# Editing an antibody Fv against a prevent-host-death family protein

The target was a prevent-host-death family protein from Desulfovibrionaceae: MVFKESVILAIKLARKQQRELVVGRQEGRWEIMPLDDSRSDQLSPSLIVTGDGIKYPEDEDLFARLVAEGA

The starting Fv, with its heavy chain (HC) and light chain (LC) each numbered sequentially: VH: QVQLVQSGAEVKKPGASVKVSCKASGYTFTDHDIHWVRQAPGQGLEWMGWILIDDGDTNYAQKVQGRVTMTADTSTSTAYMDLRSLRSDDTAVYYCAREDDDIILDVWGQGTTVTVSS VL: DIVMTQTPLSLSVTPGQPASISCKSSQSLVFSEDLTGLYWYLQKPGQPPQLLIYEASKRASGVPDRFSGSGSGTDFTLKISRVEAEDVGIYYCMQYRRLPITFGQGTKVEIK

Co-folded model of the target and the binder:
Amino acid sequence: MVFKESVILAIKLARKQQRELVVGRQEGRWEIMPLDDSRSDQLSPSLIVTGDGIKYPEDEDLFARLVAEGA
Amino acid sequence: QVQLVQSGAEVKKPGASVKVSCKASGYTFTDHDIHWVRQAPGQGLEWMGWILIDDGDTNYAQKVQGRVTMTADTSTSTAYMDLRSLRSDDTAVYYCAREDDDIILDVWGQGTTVTVSS
Amino acid sequence: DIVMTQTPLSLSVTPGQPASISCKSSQSLVFSEDLTGLYWYLQKPGQPPQLLIYEASKRASGVPDRFSGSGSGTDFTLKISRVEAEDVGIYYCMQYRRLPITFGQGTKVEIK
């Protein structure tokens, strides 16, 4: 699952569950998990989403770069 | 009642293109995304991709990437799937399916048979 | 891609008897304790697929309670407590934990 797909699916899941989710890289894959998952701090790079989209403005630049790179 | 009605059967030669329509009714079209799924004769179901109706963003399965275009016309509440450079192994029934608010493909069209033969 | 494996691929059942279908995924479908991206569909002859079970164990609206889903992680089961003639068709498990969406090969259920 590529990065852009992971972010889109994570936003859908965050909206359904009404909670914050992390999208991040681990062991060559993009992972989606709840922010309170004990593994979430092992993800790098990562960003947080809500049902409304990417939570933090500084992560918009990271999103744009990773999409442009085809990650 | 929520309903998806698809266009009729198509017979095509290899190398041609096909465009299948999926007309939605009974709900606000822009509130729900549309997926496309196909089924070759006697075979299982294969996801082809989705279109996010609200913004027009798309994602395609790797097997059809580069040959497929999914579009929507919000003025007619109709989604389209255009498959180009057809091959005999594209022979299948093509379904559109709506995704509801709970991430469920809950309503499916009746299917469109596309036959690709020389 | 997540590979979905169903067993058996074909099942012949005496009316009124139970049926059980297994679905195994190559990766965990659990998103959280309350959400598993596993679905069951029935495709009756000549019809599109229809939803039976979502989130591994929840029955869709209008689905009889003789259908039940269970399982967690990578191992899932659909049970029909007493098979009826209208239950004939091909049953598919589907995962939507990750893209691409993937399906099992299908289990054909018929009355003997």
């Amino acid at each position: 699952m590529v990065f852009k797909e992971s972010v889109i699916l994570a936003i859908k899941l965050a909206r359904k569950q009404q909670r914050e989710l992390v999208v991040g890289r681990q062991e060559g894959r993009w992972e989606i998990m709840p922010l309170d998952d004990s593994r979430s701090d092992q993800l790098s790079p990562s960003l947080i989403v809500t049902g409304d989209g990417i939570k933090y403005p500084e992560d918009e630049d990271l999103f744009a770069r990773l999409v442009a790179e085809g990650a | 009642q929520v309903q998806l009605v698809q266009s009729g059967a198509e017979v095509k030669k290899p190398g041609a293109s096909v465009k299948v329509s999926c007309k939605a009714s009974g709900y606000t079209f822009t509130d729900h995304d549309i997926h496309w799924v196909r089924q070759a004769p006697g075979q299982g179901l294969e996801w082809m991709g989705w279109i996010l109706i609200d913004d027009g963003d798309t994602n395609y399965a790797q097997k059809v990437q580069g040959r497929v275009t999914m579009t929507a016309d919000t003025s007619t509440s109709t989604a389209y799937m255009d498959l180009r450079s057809l091959r005999s192994d594209d022979t299948a029934v093509y379904y559109c399916a709506r995704e509801d608010d709970d991430i469920i493909l809950d309503v499916w069209g009746q299917g469109t048979t596309v036959t690709v033969s020389s | 891609d997540i590979v979905m494996t169903q067993t058996p691929l074909s099942l012949s059942v005496t009316p009124g008897q139970p049926a059980s279908i297994s679905c195994k995924s190559s990766q965990s479908l659990v998103f959280s304790e309350d959400l598993t991206g596993l679905y069951w569909y029935l495709q009756k002859p000549g019809q599109p697929p229809q939803l039976l079970i979502y989130e591994a164990s929840k029955r869709a609206s209008g689905v009889p309670d003789r259908f039940s889903g269970s399982g967690s992680g990578t191992d899932f089961t659909l049970k029909i407590s007493r098979v009826e003639a209208e239950d004939v068709g091909i049953y598919y498990c589907m995962q939507y934990r990750r893209l691409p969406i993937t399906f099992g090969q299908g289990t054909k259920v018929e009355i003997k």

Every structure and outcome here came from prediction, and none was measured.

## Round 1: LC F31T/L99H

LC F31T/L99H was predicted to destabilize the complex severely. In the starting design, LC Phe31 in CDR-L1 nestled among target Leu13, Gln17, Leu21 and Ile32, while LC Leu99 in CDR-L3 rested against target Met1 and Glu5. The variant could not be placed reliably on the target. Losing hydrophobic contact was a plausible cause, though either edit could have been responsible.

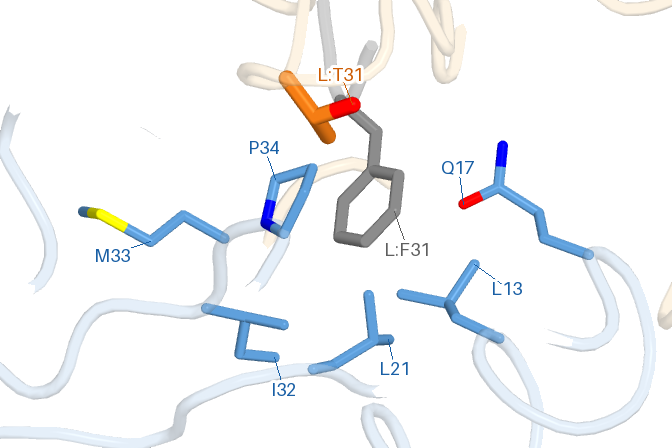
LC F31T overlaid on the parent pose, with the old side chain gray, the new one orange and target residues, including Leu13, Leu21 and Ile32, blue. Here and below, any dashes link polar atoms that lie close in one sampled model; the discussion ignores those that don't recur across predictions.

## Round 2: LC L35T/L99R

LC L35T/L99R ranked far lower than the parent sequence, still the starting design. LC Leu35 in CDR-L1 had lain against target Lys16 and Gln17, and LC Leu99 against target Met1 and Glu5. Replacing both leucines with polar residues left no dependable binding geometry, so the damage could not be traced to a particular contact.

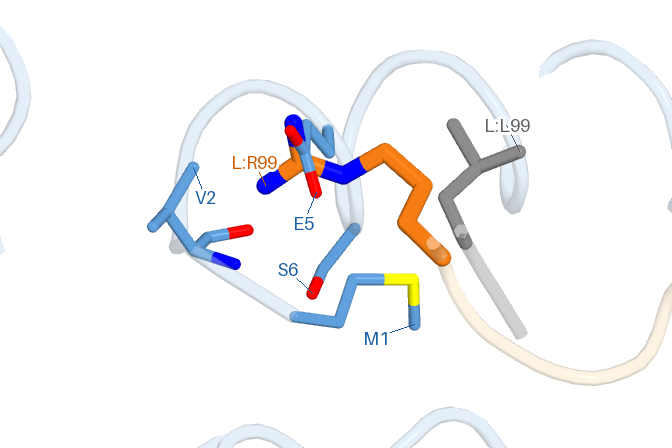
LC L99R overlaid on the parent pose, near target Met1 and Glu5.

## Round 3: LC L35V/A56G

LC L35V/A56G came out ahead in the prediction and became the parent sequence. The shorter valine still touched target Gln17 but no longer reached Lys16. LC position 56, in CDR-L2, made no lasting target contact as either alanine or glycine.

Elsewhere, LC Phe31 gained contact with target Met33, and LC Arg97 lost its hydrogen bond to the backbone of target Ile32. The smaller residues may have let the loops settle differently, but neither edit could be credited alone.

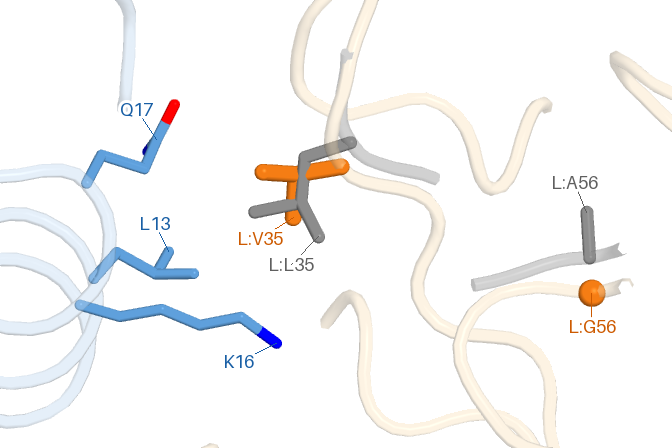
LC L35V/A56G with target Leu13, Lys16 and Gln17.

## Round 4: LC G37F

The predicted effect of LC G37F was negative, and the edit was dropped. The glycine in CDR-L1 had not engaged the target. Phenylalanine reached target Leu13, but the hydrogen bond between LC Ser32 and target Gln17 disappeared. The rigid ring may have gained its contact by nudging the rest of the loop.

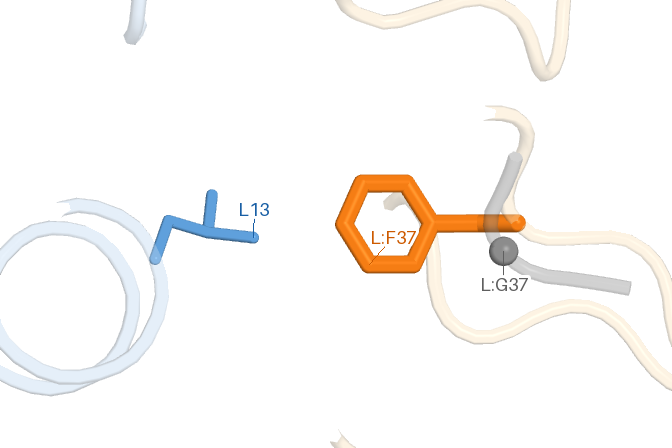
LC G37F beside target Leu13.

## Round 5: HC I103W

HC I103W was predicted to be strongly deleterious. HC Ile103 in CDR-H3 had fitted against Lys12, Leu13 and Lys16 on the target helix. With tryptophan there, no trustworthy arrangement of the complex emerged, suggesting that the broad indole was too bulky for the site.

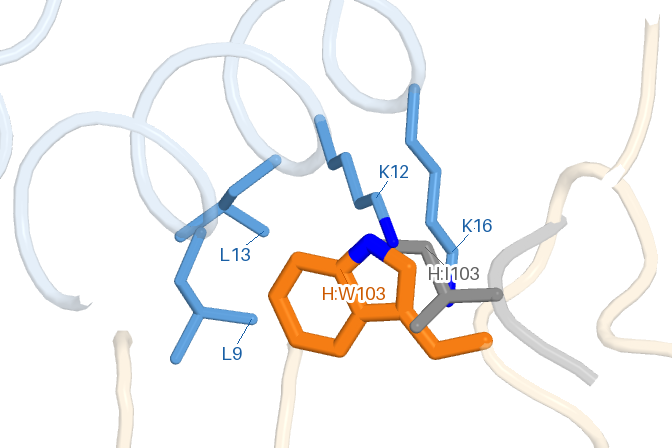
HC I103W with target Leu9, Lys12, Leu13 and Lys16.

## Round 6: HC L52N/N59S

HC L52N/N59S, both in CDR-H2, ranked lower than the parent sequence. HC Leu52 had leaned on target Ile8, a contact that asparagine gave up. Serine at HC position 59 preserved the hydrogen bond and close contact with target Glu5, and LC Tyr96 gained a hydrogen bond to target Lys12. The lost hydrophobic pairing looked like the likelier cost, although these edits were not separated.

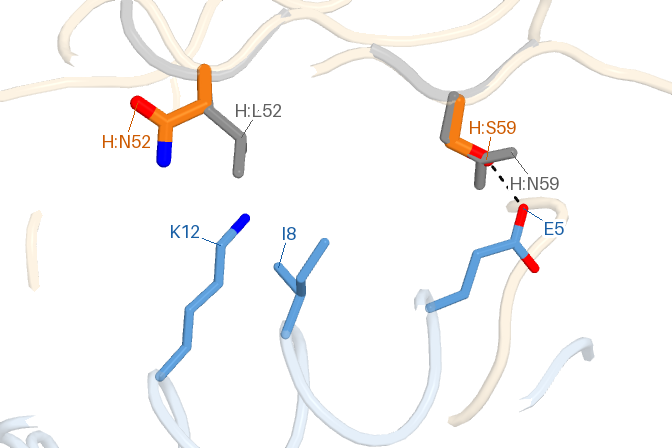
HC L52N/N59S with target Glu5, Ile8 and Lys12.

## Round 7: HC D57E/LC E55S

HC D57E/LC E55S came out behind in the prediction. The longer acid in CDR-H2 kept the salt bridge to target Lys4, whereas serine in CDR-L2 abandoned the one to target Lys16. LC Arg97 recovered its hydrogen bond to the target Ile32 backbone, but LC Ser32 lost its bond to target Gln17. Removing a countercharge from target Lys16 may have been the main penalty.

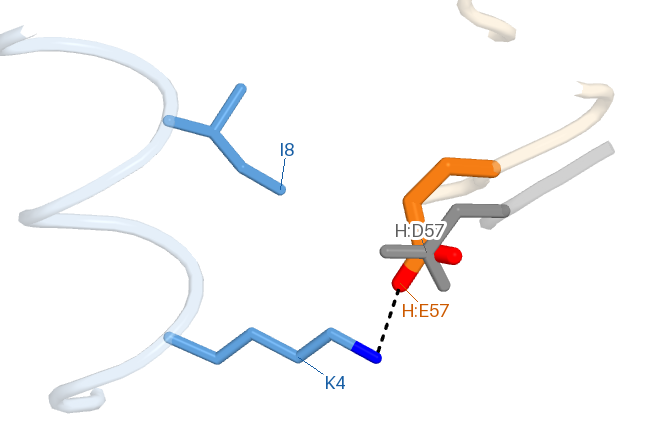
HC D57E near target Lys4 and Ile8.

## Round 8: LC E33D/V35Q

LC E33D/V35Q was predicted to be neutral, so the parent sequence stayed. Neither acid at LC position 33 in CDR-L1 engaged the target consistently. Glutamine kept valine's contact with target Gln17 and also reached Lys16, forming a hydrogen bond there. Meanwhile, LC Ser32 lost its bond to target Gln17, perhaps cancelling the gain.

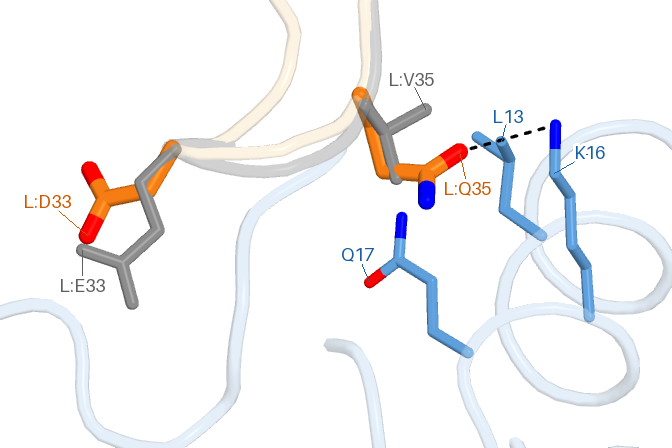
LC E33D/V35Q with target Leu13, Lys16 and Gln17.

## Round 9: LC F31W/L99R

LC F31W/L99R fell far behind in the prediction. LC Phe31 had covered a largely hydrophobic patch spanning the target's helix and strands, and LC Leu99 had met target Met1 and Glu5. The variant found no convincing placement. All three variants that replaced LC Leu99 had fared this way, which implicated that leucine, but each also carried a second edit.

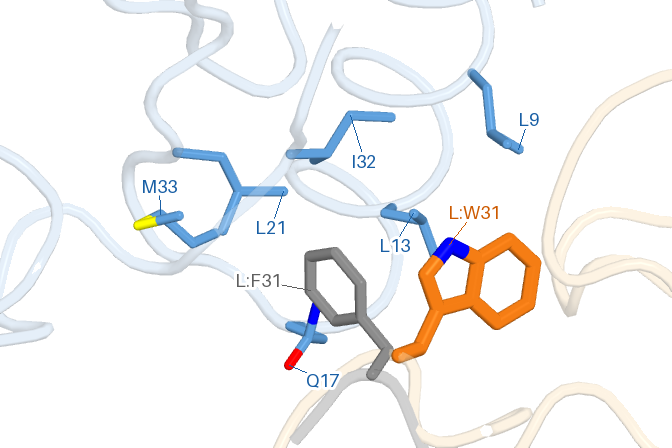
LC F31W overlaid on the parent pose, among target Leu13, Leu21, Ile32 and Met33.

## Round 10: LC S32I

The predicted effect of LC S32I was strongly negative. This CDR-L1 serine had hydrogen-bonded to target Gln17, whereas isoleucine pressed against target Leu13, Leu21 and Pro34. The binder shifted, and neighboring LC Phe31 lost touch with target Gln17, Leu21 and Ile32. Isoleucine apparently competed for the patch that phenylalanine already occupied, showing how an added hydrophobic group can displace an existing one.

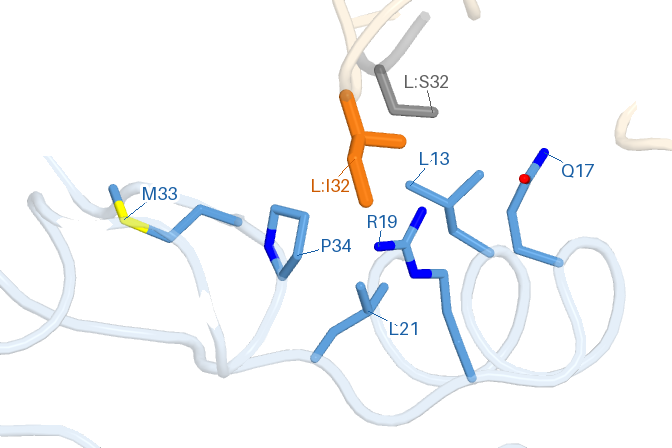
LC S32I with target Leu13, Gln17, Leu21 and Pro34.

## Round 11: HC N59D/I103M

HC N59D/I103M was predicted to stabilize the complex, and both edits entered the parent sequence. Methionine retained isoleucine's contacts with target Lys12, Leu13 and Lys16 and extended to Leu9. Its flexible, unbranched chain may have followed the helix in a way tryptophan could not.

HC Asp59 still touched target Glu5 but replaced a hydrogen bond with a close approach of like charges. On chemical grounds, methionine was the likelier source of the gain.

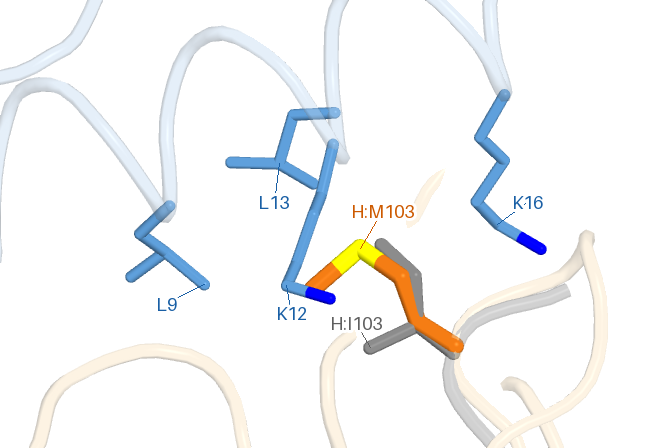
HC I103M with target Leu9, Lys12, Leu13 and Lys16.

## Round 12: LC Y96D/R98N

LC Y96D/R98N, both in CDR-L3, ranked far lower. LC Tyr96 had covered target Leu9. LC Arg98 had touched target Met1, hydrogen-bonded to the Trp30 backbone and formed a salt bridge with Glu31, despite lying near the target's positive Arg29. The variant's position was too uncertain to read new contacts. Placing a charge beside a leucine, shortening the arginine, or both could have explained the drop.

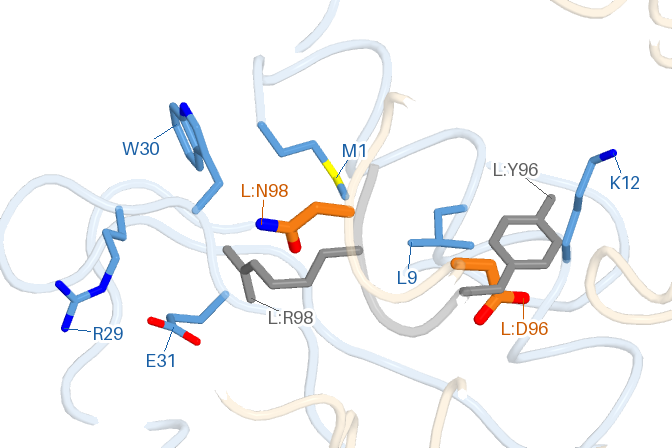
LC Y96D/R98N with target Met1, Leu9, Arg29, Trp30 and Glu31.

## Round 13: LC V35W

LC V35W was predicted to be deleterious. Tryptophan traded valine's contact with target Gln17 for contacts with Leu13 and Lys16, and HC Asp102 lost its backbone hydrogen bond to that lysine. The large ring probably crowded a spot where the two antibody chains converged.

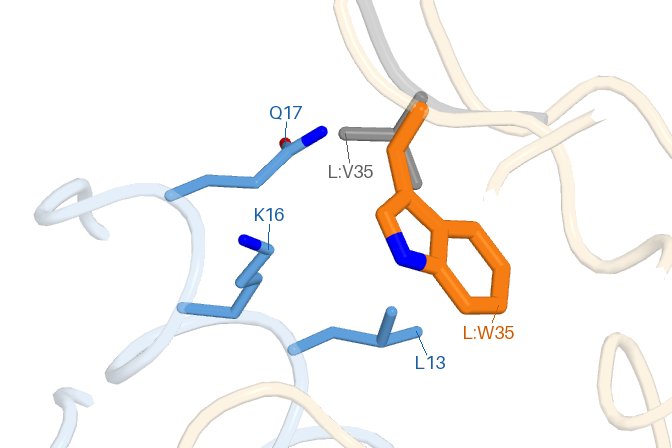
LC V35W with target Leu13, Lys16 and Gln17.

## Round 14: HC D59N/LC V35T

HC D59N/LC V35T ranked about level with the parent sequence and was not kept. Asparagine restored the hydrogen bond to target Glu5, while threonine, similar in shape to valine, stayed against target Gln17 and added a hydrogen bond. Such bonds may gain little when they replace bonds to water. Reverting HC position 59 without an evident cost also supported methionine as the useful edit in round 11, though the threonine blurred the comparison.

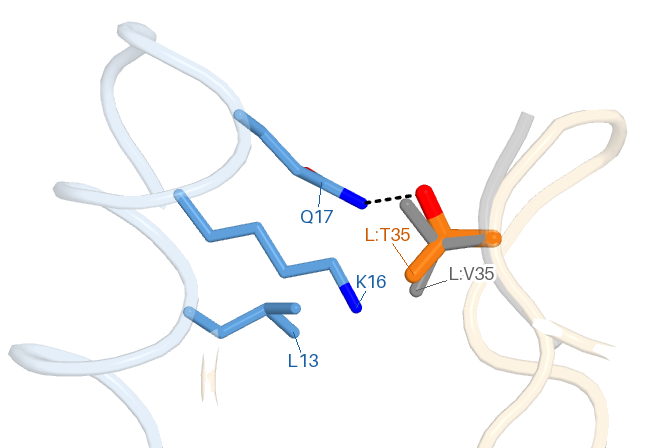
LC V35T with target Leu13, Lys16 and Gln17.

## Round 15: LC G37L

LC G37L was predicted to be beneficial and was carried forward. Where glycine had offered no side chain, leucine lay against target Lys16. HC Asp101 gained contact with target Arg15, while LC Arg98 lost its salt bridge to target Glu31. Unlike phenylalanine at this position, leucine left the bond from LC Ser32 to target Gln17 intact, suggesting that it filled the space with less disturbance to the loop.

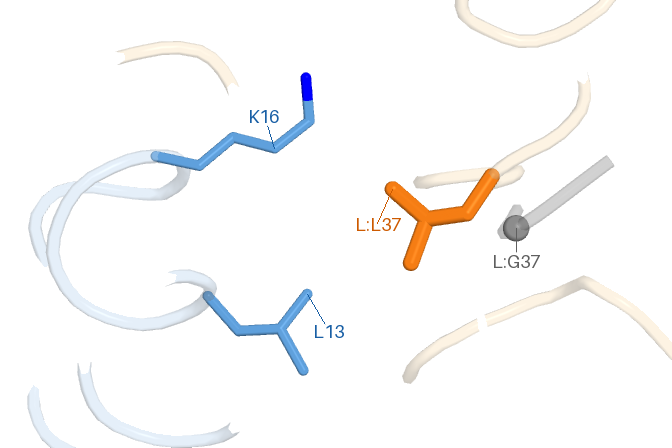
LC G37L beside target Leu13 and Lys16.

## The resulting design: HC N59D/I103M and LC L35V/G37L/A56G

The round 15 design was the best overall and ranked far higher than the start, with a confidently predicted interface.

Its sequence: VH: QVQLVQSGAEVKKPGASVKVSCKASGYTFTDHDIHWVRQAPGQGLEWMGWILIDDGDTDYAQKVQGRVTMTADTSTSTAYMDLRSLRSDDTAVYYCAREDDDMILDVWGQGTTVTVSS VL: DIVMTQTPLSLSVTPGQPASISCKSSQSLVFSEDVTLLYWYLQKPGQPPQLLIYEGSKRASGVPDRFSGSGSGTDFTLKISRVEAEDVGIYYCMQYRRLPITFGQGTKVEIK

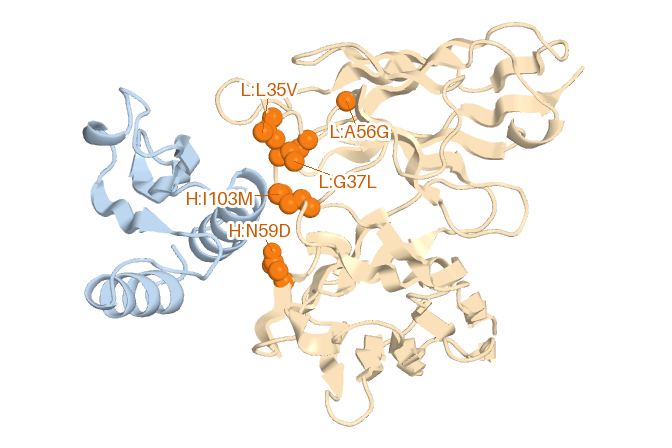
The whole final complex, with the target pale blue, the binder pale orange and side chains that differ from the start as orange spheres.

## What this target wants from a binder

The predictions favored acidic side chains facing the lysines of the target helix. In the final model, HC Asp57 paired with target Lys4, HC Asp33 and Glu99 with target Lys12, and HC Asp102 and LC Glu55 with target Lys16.

They also favored keeping nonpolar and aromatic cover: HC Trp50 and Leu52 over target Ile8, LC Tyr96 over target Leu9, LC Leu99 beside target Met1, and LC Phe31 on the patch around target Leu13, Leu21 and Ile32. Next to that ring, LC position 32 did far better as a small, polar serine bonded to target Gln17 than as isoleucine.

Around target Lys16, the preferred side chains were nonaromatic and moderate in size: methionine at HC 103, leucine at LC 37 and valine at LC 35, where threonine and glutamine also appeared in neutral variants. The predictions argued against bulky rings at those three positions, against polar replacements for the main hydrophobic contacts, and against new contacts that displace well-placed neighbors.